A nanobody against a DUF4974 domain-containing protein

The starting design was a nanobody of 125 residues, modelled with all three CDR loops against the strands and loops of a DUF4974 domain-containing protein from Butyricimonas faecalis. Every structure and outcome here was computed, and no affinity was measured.

The target: MVYNEVEVPRGGEFDLILADGTTVWLNAGSKLRYPVEFVGKERRVFLEGEAYFAVAKDAGMPFRVEILQQTVEVLGTEFNVSGYTDEATIYTTLVTGKVKVATDSGENMILAPGEQSMLDCRDGHLDKREVDVEKVIAWKKGMFILEEQTLEQIMQKFARWYDMEIVYRDKELKDIVFKGVVPRYAELGEVLNILEKTNEVKFDIEERTVIVFK

The starting nanobody, numbered sequentially rather than by an antibody scheme: EVQLLESGGGLVQPGGSLRLSCAASGRPFSAFIMGWFRQAPGKGREFVATITNVIGTTYYGDSVKGRFTISRDNSKNTAYLQMNSLRAEDTAVYYCAAAVILTNPNNMESDVDYWGQGTQVTVSS

Modelled complex:
């Protein structure tokens, strides 16, 4: 089997069409390995990072995304998967169709549209919840949704998109939860200023490092 | 309980080659980012290589880049370190390492959750 590999650097994004007509959008800091042609009984790709998949329908040839300790199986669906090696949780969010999520430890579940699975990488526990899908895929539409995320989670996304490093002067700041939306294509300083207006956190930018303090 | 067992160490001449293996048990192997470290007598532990779970993205310490190759076979629950063009200064105890989360790919030491017991590599005429 001959494979291609795409690596999206920090600060970048990329989309491509696979041999079966499936479209994949890759977020910053993501990697995708995929065969030049799909042969045999399945369509299997390998992912690190975050991607949106619009999978071409083929009930006779399941499409599988292998990401860290998780496999996502579909026949022809739209879904988002996020599994960065520097994060503790793998998220799979179903937009249309049906998704089966399986872990290498033997847990599995089926998602309906509007549901998101959460795999805890440290203990292998798989759980699910209902989510607003539009918020999950907002990155594809040029937005960062801050809701229901800690400052640590938000800053990890900023670090990848703006290609910067984060230093926390007080680790308790990581747990601050924000609300609202910020534009993804705005300058870093503008986005950080929006967060500072909550009066919960301050930022200082030194070269390629953002220092987080009170 | 997670256990890592290294093998393949031994005596080899300068310019020679050696392949180390690290067998993992206790959890599905795909849960781990794998790495290798080494410690020469009287020196601190030195980062050698890291390989990620499935994609298999690799990172190397500067002293081994171009000579050593980390790899993994998830069907065998095993990570490997292929060491080529060996030098006397490569003499060390080599340790397998596993992490669930990788925050510093260029030196995973602070990320390591599990360590192997080590295997001796000696490069000598």
């Amino acid at each position: 089997m001959v494979y291609n590999e795409v690596e999206v650097p920090r600060g970048g994004e990329f989309d491509l069409i696979l041999a079966d007509g499936t479209t994949v959008w890759l977020n910053a800091g993501s990697k995708l390995r995929y065969p030049v042609e799909f042969v045999g009984k399945e369509r299997r790709v390998f992912l690190e990072g975050e991607a949106y998949f619009a999978v071409a329908k083929d009930a006779g040839m399941p499409f599988r995304v292998e990401i860290l300790q998780q496999t996502v199986e579909v026949l022809g669906t739209e879904f988002n998967v996020s599994g960065y090696t520097d994060e503790a949780t793998i998220y799979t969010t179903l937009v249309t169709g049906k998704v089966k999520v399986a872990t290498d430890s033997g847990e599995n579940m089926i998602l309906a549209p509007g549901e998101q699975s959460m795999l805890d990488c440290r203990d292998g526990h798989l759980d699910k919840r209902e989510v607003d899908v539009e918020k999950v895929i907002a990155w594809k539409k040029g937005m960062f949704i801050l809701e229901e995320q800690t400052l640590e989670q938000i800053m990890q996304k900023f670090a990848r998109w703006y290609d910067m490093e984060i230093v926390y002067r007080d680790k308790e700041l990581k747990d601050i939860v924000f609300k609202g939306v910020v534009p993804r294509y705005a300058e870093l300083g503008e986005v950080l200023n929006i967060l500072e207006k909550t009066n919960e956190v301050k930022f200082d930018i030194e070269e390629r490092t953002v220092i987080v303090f009170k | 309980e997670v256990q890592l067992l290294e093998s393949g160490g031994g005596l080899v001449q300068p310019g020679g080659s050696l392949r180390l293996s690290c067998a993992a048990s206790g959890r599905p192997f795909s849960a781990f980012i794998m790495g290798w470290f080494r410690q020469a007598p009287g020196k601190g532990r030195e980062f050698v290589a890291t390989i990620t779970n499935v994609i298999g993205t690799t990172y190397y310490g500067d002293s081994v880049k171009g000579r050593f190759t980390i790899s993994r076979d998830n069907s065998k629950n095993t990570a490997y370190l292929q060491m080529n063009s060996l030098r006397a200064e490569d003499t060390a105890v080599y340790y397998c390492a596993a992490a669930v989360i990788l925050t510093n790919p260029n030196n995973m030491e602070s990320d390591v959750d599990y360590w192997g017991q080590g295997t001796q590599v000696t490069v000598s005429s």

CDR1 lay against the target's Gln69 and Asp104, CDR2 covered the strands bearing its Lys31, Phe46 and Glu48, and CDR3 reached its loops at Thr85 to Ala88 and at Cys121 and Arg122. Each variant carried two replacements in the nanobody and was compared with the incumbent, the best design up to that point.

We begin with Val100→Phe/Thr103→Asn, in CDR3. The valine rested on the target's Cys121 and Arg122, while the threonine grazed its Asp86. Versus the starting design, this variant was predicted to bind better, and it became the incumbent. Both new residues kept the same partners. The larger ring may have covered Cys121 and Arg122 more fully, though the asparagine could have contributed too.

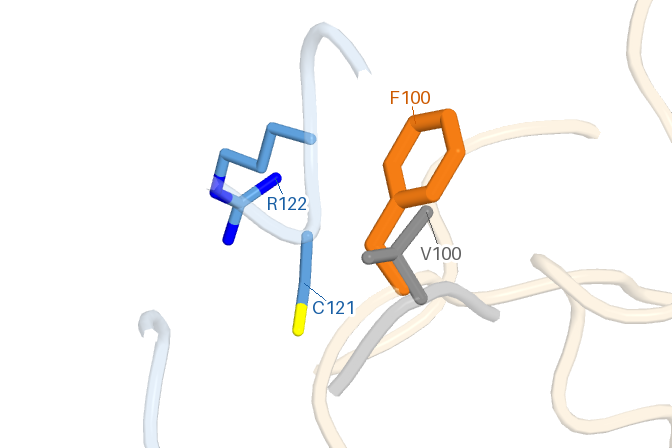
Val100→Phe beside the target's Cys121 and Arg122, with the old side chain gray, the new one orange and target residues blue. Throughout, dashed lines are the polar contacts of just the one model drawn; some don't hold up in repeat predictions, and the text doesn't count them.

Phe100→Val/Asn103→Ala removed the ring from the target's Cys121 and Arg122 and shortened the residue skimming its Asp86. Here is what that did: it sharply lowered predicted affinity. Valine now reached only Cys121, and alanine hardly met Asp86. Lost cover over Arg122 was a plausible cause.

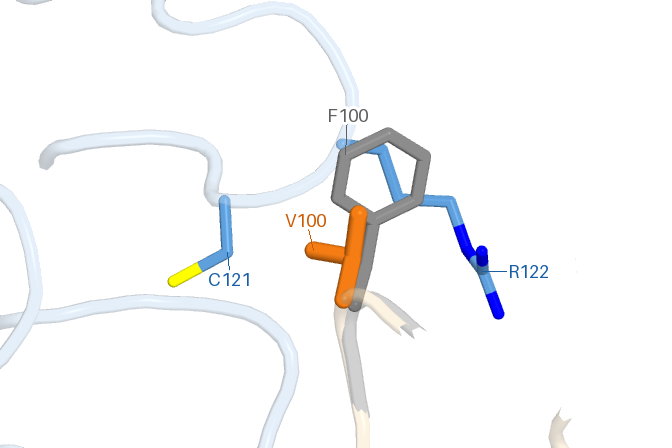
Phe100→Val with the target's Cys121 and Arg122.

Arg27→Leu/Leu102→Trp changed an arginine hydrogen-bonded to the target's Gln69 and Arg122 backbone, and a leucine bonded backbone to backbone with its Thr85. Once these were introduced, the modelled interaction weakened greatly, and the nanobody could not be placed reliably. Leucine cannot make the arginine's side-chain bonds, and tryptophan may have been too bulky, but neither explanation could be checked.

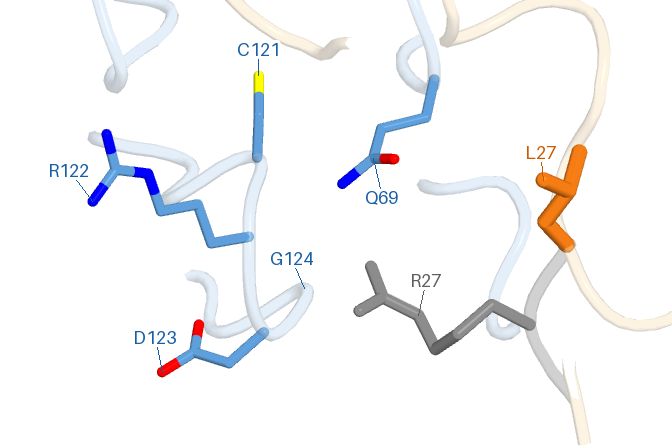
Arg27→Leu with the target's Gln69 and Cys121 to Gly124.

In Ile33→Leu/Ile55→Val, the first isoleucine had touched the target's Thr85. The second had nestled among its Lys31, Phe46, Leu47 and Glu48, with a backbone hydrogen bond to its Arg33. For predicted binding, the result was a large loss. The packing partners remained, but the Arg33 bond disappeared and CDR1 loosened at the target's Gln69. Even these conservative changes may have shifted how the loops sat.

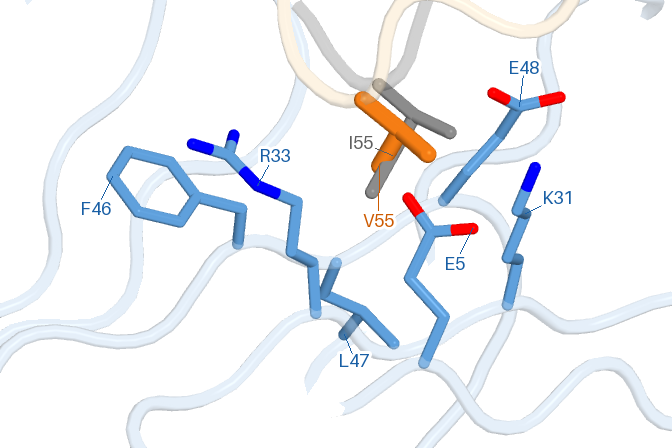
Ile55→Val among the target's Lys31, Arg33, Phe46, Leu47 and Glu48.

Arg27→Leu/Ala31→Pro again altered the arginine bonded to the target's Gln69 and Arg122, this time with an alanine lying against Gln69. The short version: much worse predicted binding. No dependable pose emerged. Losing Arg27 was common to both unplaceable variants, although proline could itself have distorted CDR1.

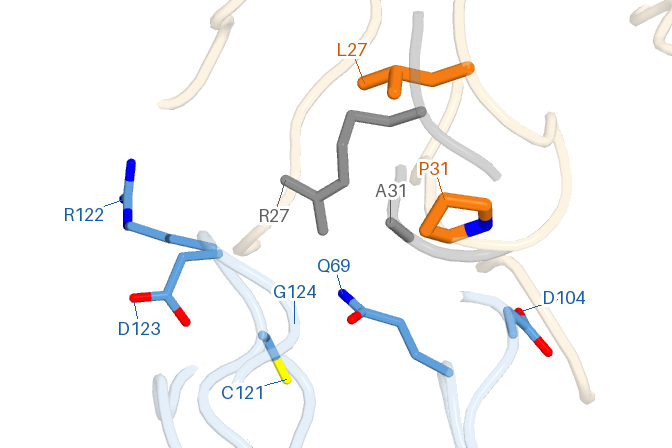
Arg27→Leu/Ala31→Pro near the target's Gln69, Asp104 and Cys121 to Gly124.

Phe100→Val/Asn103→Ile exchanged the ring on the target's Cys121 and Arg122 and the asparagine at the edge of its Asp86. In the model, this looked like a worse binder than the incumbent. Valine kept both partners and isoleucine settled against Asp86, which may explain why the loss was milder than with alanine at 103.

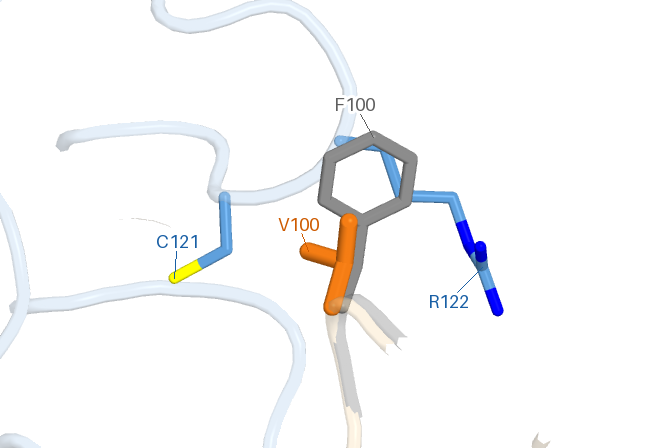
Phe100→Val against the target's Cys121 and Arg122.

Ile55→Phe/Asn103→Thr enlarged the residue on the target's Lys31 and Phe46 patch and restored threonine beside its Asp86. Versus the incumbent, it was expected to bind worse. The ring touched more of the target, including Glu5 and Leu32, but its own backbone bond to Arg33 went, as did the bond from the nanobody's Thr52 to the target's Glu48. The extra bulk probably displaced CDR2.

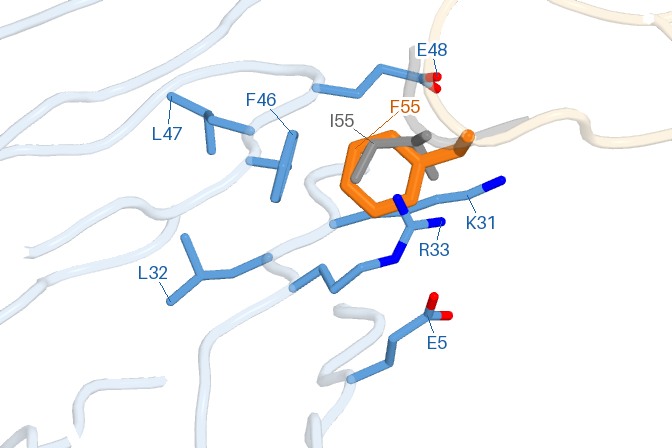
Ile55→Phe with the target's Glu5, Lys31 to Arg33 and Phe46 to Glu48.

Val54→Lys/Asn103→Arg put positive charges in place of a valine lying on the target's Phe46, Glu66 and Leu68 and the asparagine brushing its Asp86. This raised predicted affinity, and the variant became the incumbent. Lysine gave up Phe46 but formed salt bridges with the target's Glu66 and Asp104 and hydrogen bonds to the backbone of its Leu68 and Gln70. Arginine bonded to the Asp86 backbone. Long, positive side chains appeared to suit these acidic surroundings, though their shares could not be separated.

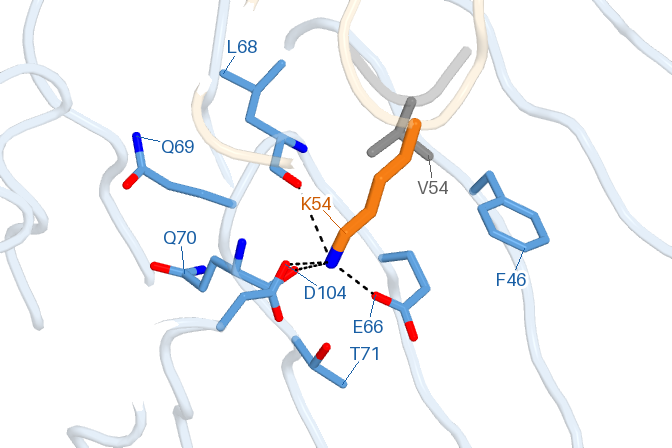
Val54→Lys with the target's Phe46, Glu66, Leu68 to Thr71 and Asp104.

Asn53→Arg/Arg103→Thr replaced an asparagine touching the target's Leu68 and the arginine bonded to its Asp86. With these in place, the computed interaction weakened markedly. Arg53 met Leu68 without finding a charged partner, and threonine lost the Asp86 bond. Positive charge seemed useful only where it reached something to pair with.

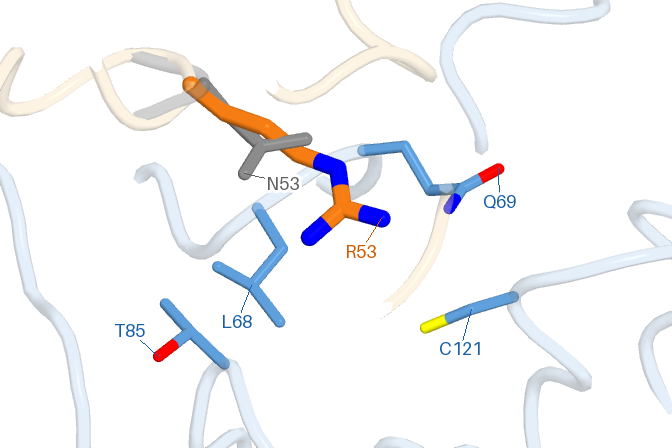
Asn53→Arg near the target's Leu68, Gln69, Thr85 and Cys121.

Pro28→Val/Leu102→Tyr involved a proline resting on the target's Asp104 and Ser105 and the leucine paired with its Thr85 backbone. Predicted binding came out about level, and the incumbent stayed. Valine kept the proline's partners, and tyrosine added a second bond to Thr85 through its backbone, while a little packing was lost elsewhere. A backbone contact can plausibly survive a change of side chain.

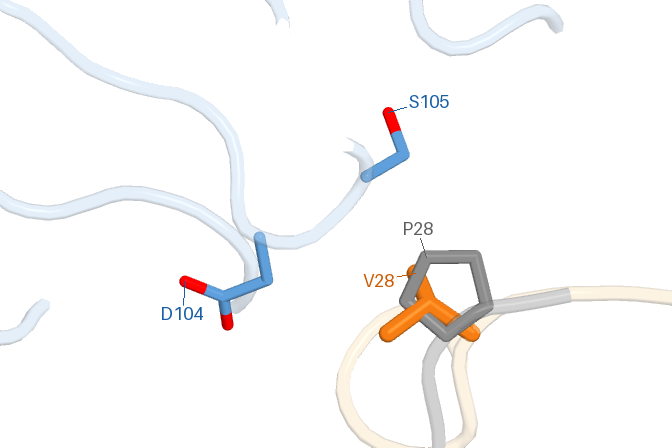
Pro28→Val beside the target's Asp104 and Ser105.

Ala31→Ser/Lys54→Val changed the alanine on the target's Gln69 and the lysine bridging its Glu66 and Asp104. In short, the prediction was far worse binding. Serine scarcely reached Gln69, and valine regained the target's Phe46 but none of the lysine's salt bridges or hydrogen bonds. Those polar links were the likelier loss.

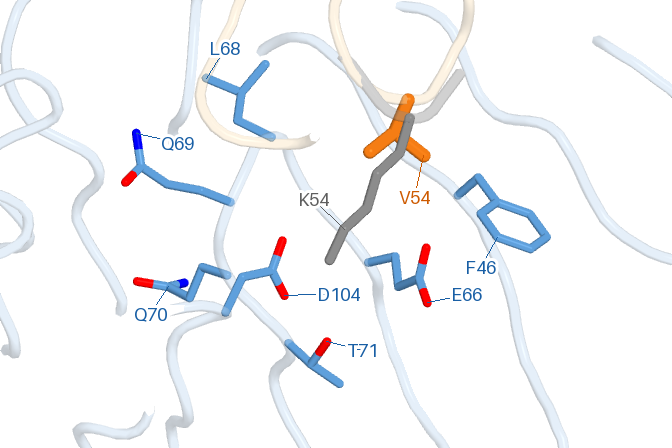
Lys54→Val with the target's Phe46, Glu66, Leu68 to Thr71 and Asp104.

Phe100→Thr/Leu102→Phe altered the ring over the target's Cys121 and Arg122 and the leucine at its Thr85. This looked like a poorer binder in the model. Both positions kept their partners, but the nanobody's Asp113 lost its salt bridge to Arg122. Since tyrosine had been tolerated at 102, the smaller residue at 100 was the stronger suspect.

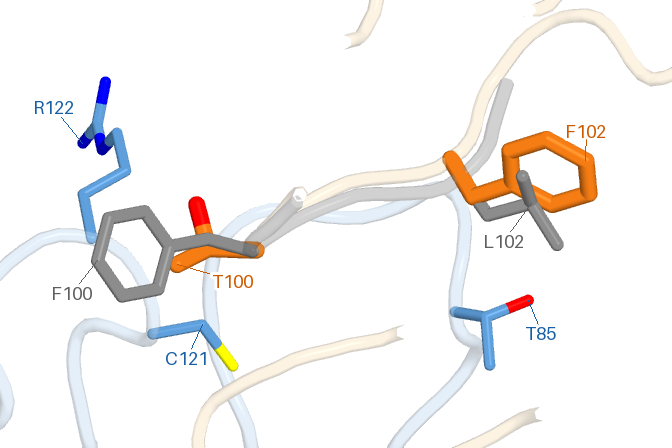
Phe100→Thr/Leu102→Phe with the target's Thr85, Cys121 and Arg122.

Ile55→Tyr/Thr57→His replaced the isoleucine on the target's Lys31 and Phe46 strands and a threonine hydrogen-bonded to its Lys31 and Glu48. Against the incumbent, it was predicted to bind far worse, with no trustworthy placement. Two rings may have overcrowded this patch, in keeping with the earlier phenylalanine at 55.

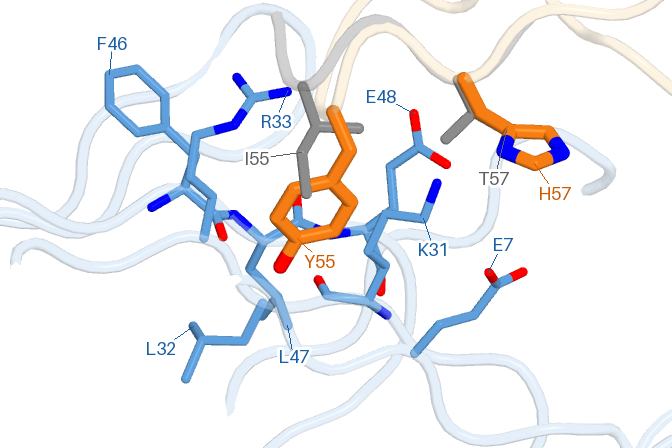
Ile55→Tyr/Thr57→His laid onto the incumbent's pose, near the target's Lys31 to Arg33 and Phe46 to Glu48.

Ala31→Leu/Asp113→Trp enlarged both the alanine on the target's Gln69 and the aspartate paired with its Arg122. The effect was to lower predicted affinity. Leucine gained a backbone bond to Gln69 and touched the target's Asp104, but the nanobody's Arg27 lost its hold on the Arg122 backbone. Tryptophan leaned on Arg122, probably a poor substitute for a salt bridge.

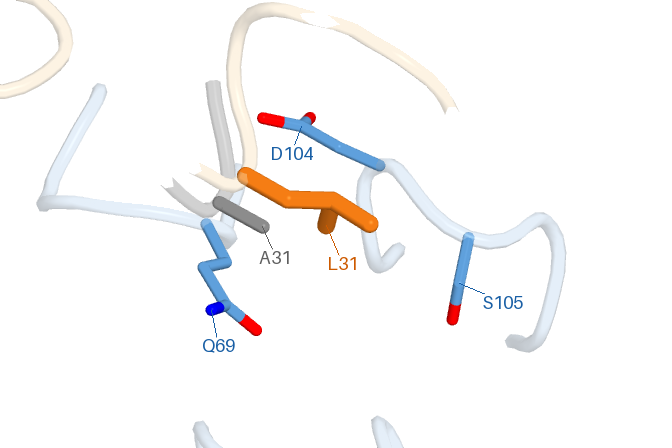
Ala31→Leu with the target's Gln69, Asp104 and Ser105.

Asn53→Asp/Gly56→Arg charged an asparagine on the target's Leu68 and a glycine just brushing its Glu48. Once they were introduced, the modelled interaction weakened severely. Aspartate sat near the target's Asp104, where repulsion was likely, and arginine found no stable partner. The nanobody's Ile55 also lost its backbone bond, perhaps because the loop needed glycine's flexibility.

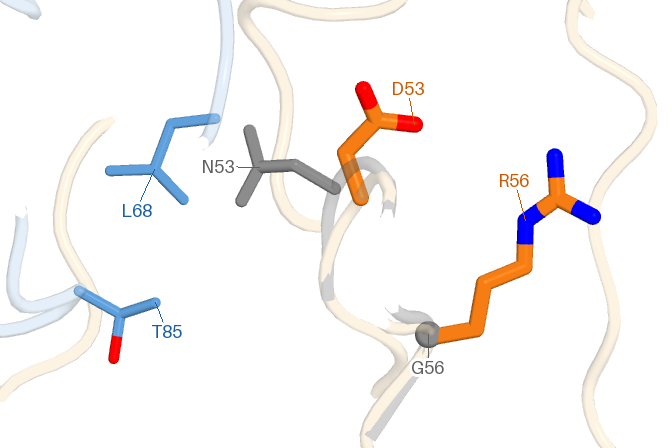
Asn53→Asp/Gly56→Arg near the target's Leu68 and Thr85.

Ala31→Leu/Ile101→Tyr changed the alanine at the target's Gln69 and an isoleucine spanning its Asp86, Glu87, Ala88 and Arg122. The result for computed binding was a loss. Tyrosine no longer touched Asp86. Leucine made the same new contacts as before, and again the nanobody's Arg27 lost its bond and its Pro28 left the target's Ser105, suggesting that bulk at 31 pushed CDR1 aside.

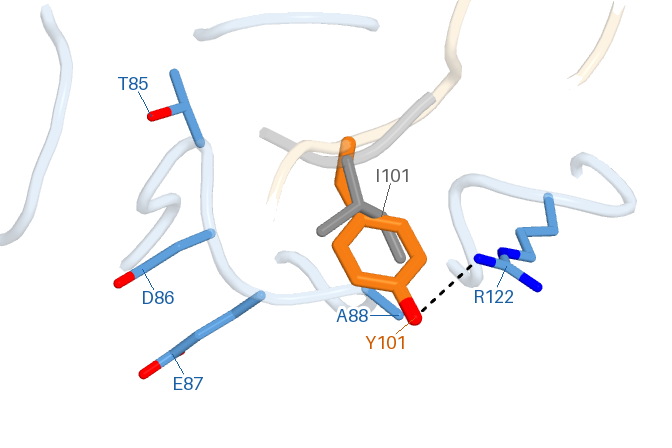
Ile101→Tyr with the target's Thr85 to Ala88 and Arg122.

Thr52→Val/Asp113→Thr removed a hydroxyl bonded to the target's Glu48 and the carboxylate paired with its Arg122. The short version: a steep drop in predicted binding. Valine retained only the target's Thr85, and threonine made no lasting contact. Valine has nearly threonine's shape, so lost polar pairing, at either site or both, was the likely cause.

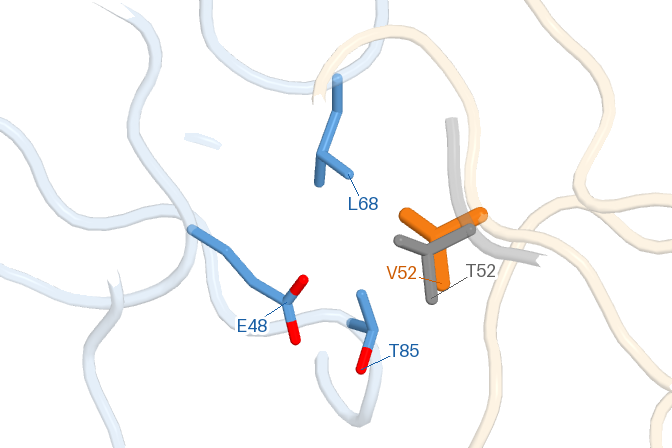
Thr52→Val with the target's Glu48, Leu68 and Thr85.

Pro28→Leu/Arg103→Lys exchanged the proline on the target's Asp104 and Ser105 and the arginine bonded to its Asp86 backbone. This variant looked like a weaker binder in the prediction. Both new residues kept those contacts, which therefore did not explain the loss.

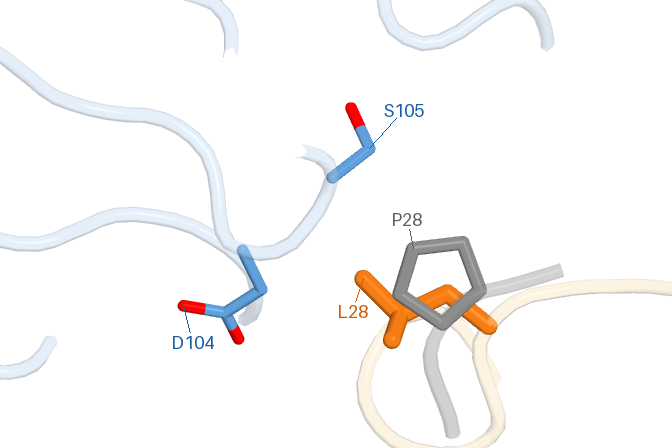
Pro28→Leu beside the target's Asp104 and Ser105.

The best design overall thus differed from the start by Val54→Lys/Val100→Phe/Thr103→Arg. It had a confidently modelled interface and was predicted to bind far better than the starting nanobody.

Its sequence: EVQLLESGGGLVQPGGSLRLSCAASGRPFSAFIMGWFRQAPGKGREFVATITNKIGTTYYGDSVKGRFTISRDNSKNTAYLQMNSLRAEDTAVYYCAAAFILRNPNNMESDVDYWGQGTQVTVSS

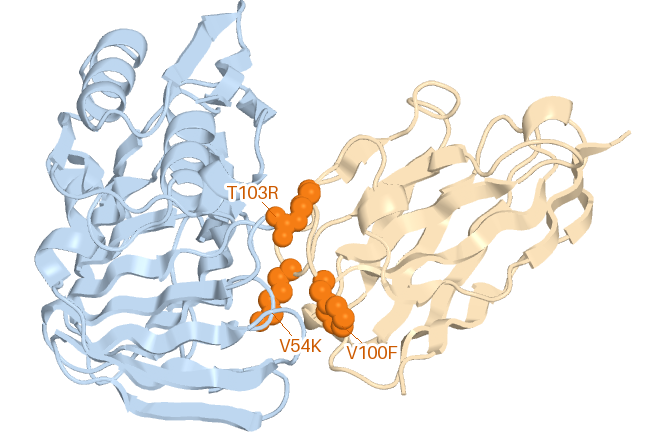
The whole final complex, with the target pale blue, the nanobody pale orange and the side chains that differ from the start as orange spheres.

So what did this target want? With the caution that replacements always came in pairs, the predictions favored lysine at nanobody position 54, reaching the target's Glu66 and Asp104, phenylalanine at 100 over its Cys121 and Arg122, and arginine at 103 by its Asp86 backbone. They favored keeping the nanobody's isoleucines at 55 and 101 for packing, its threonines at 52 and 57 for hydrogen bonds to the target's Glu48, and its Arg27 and Asp113 for their hold on the target's Arg122. Position 102 worked through its backbone and accepted tyrosine. The predictions went against rings at 55, bulk at 31, charge at 53 or 56, and giving up a polar pair for hydrophobic contact.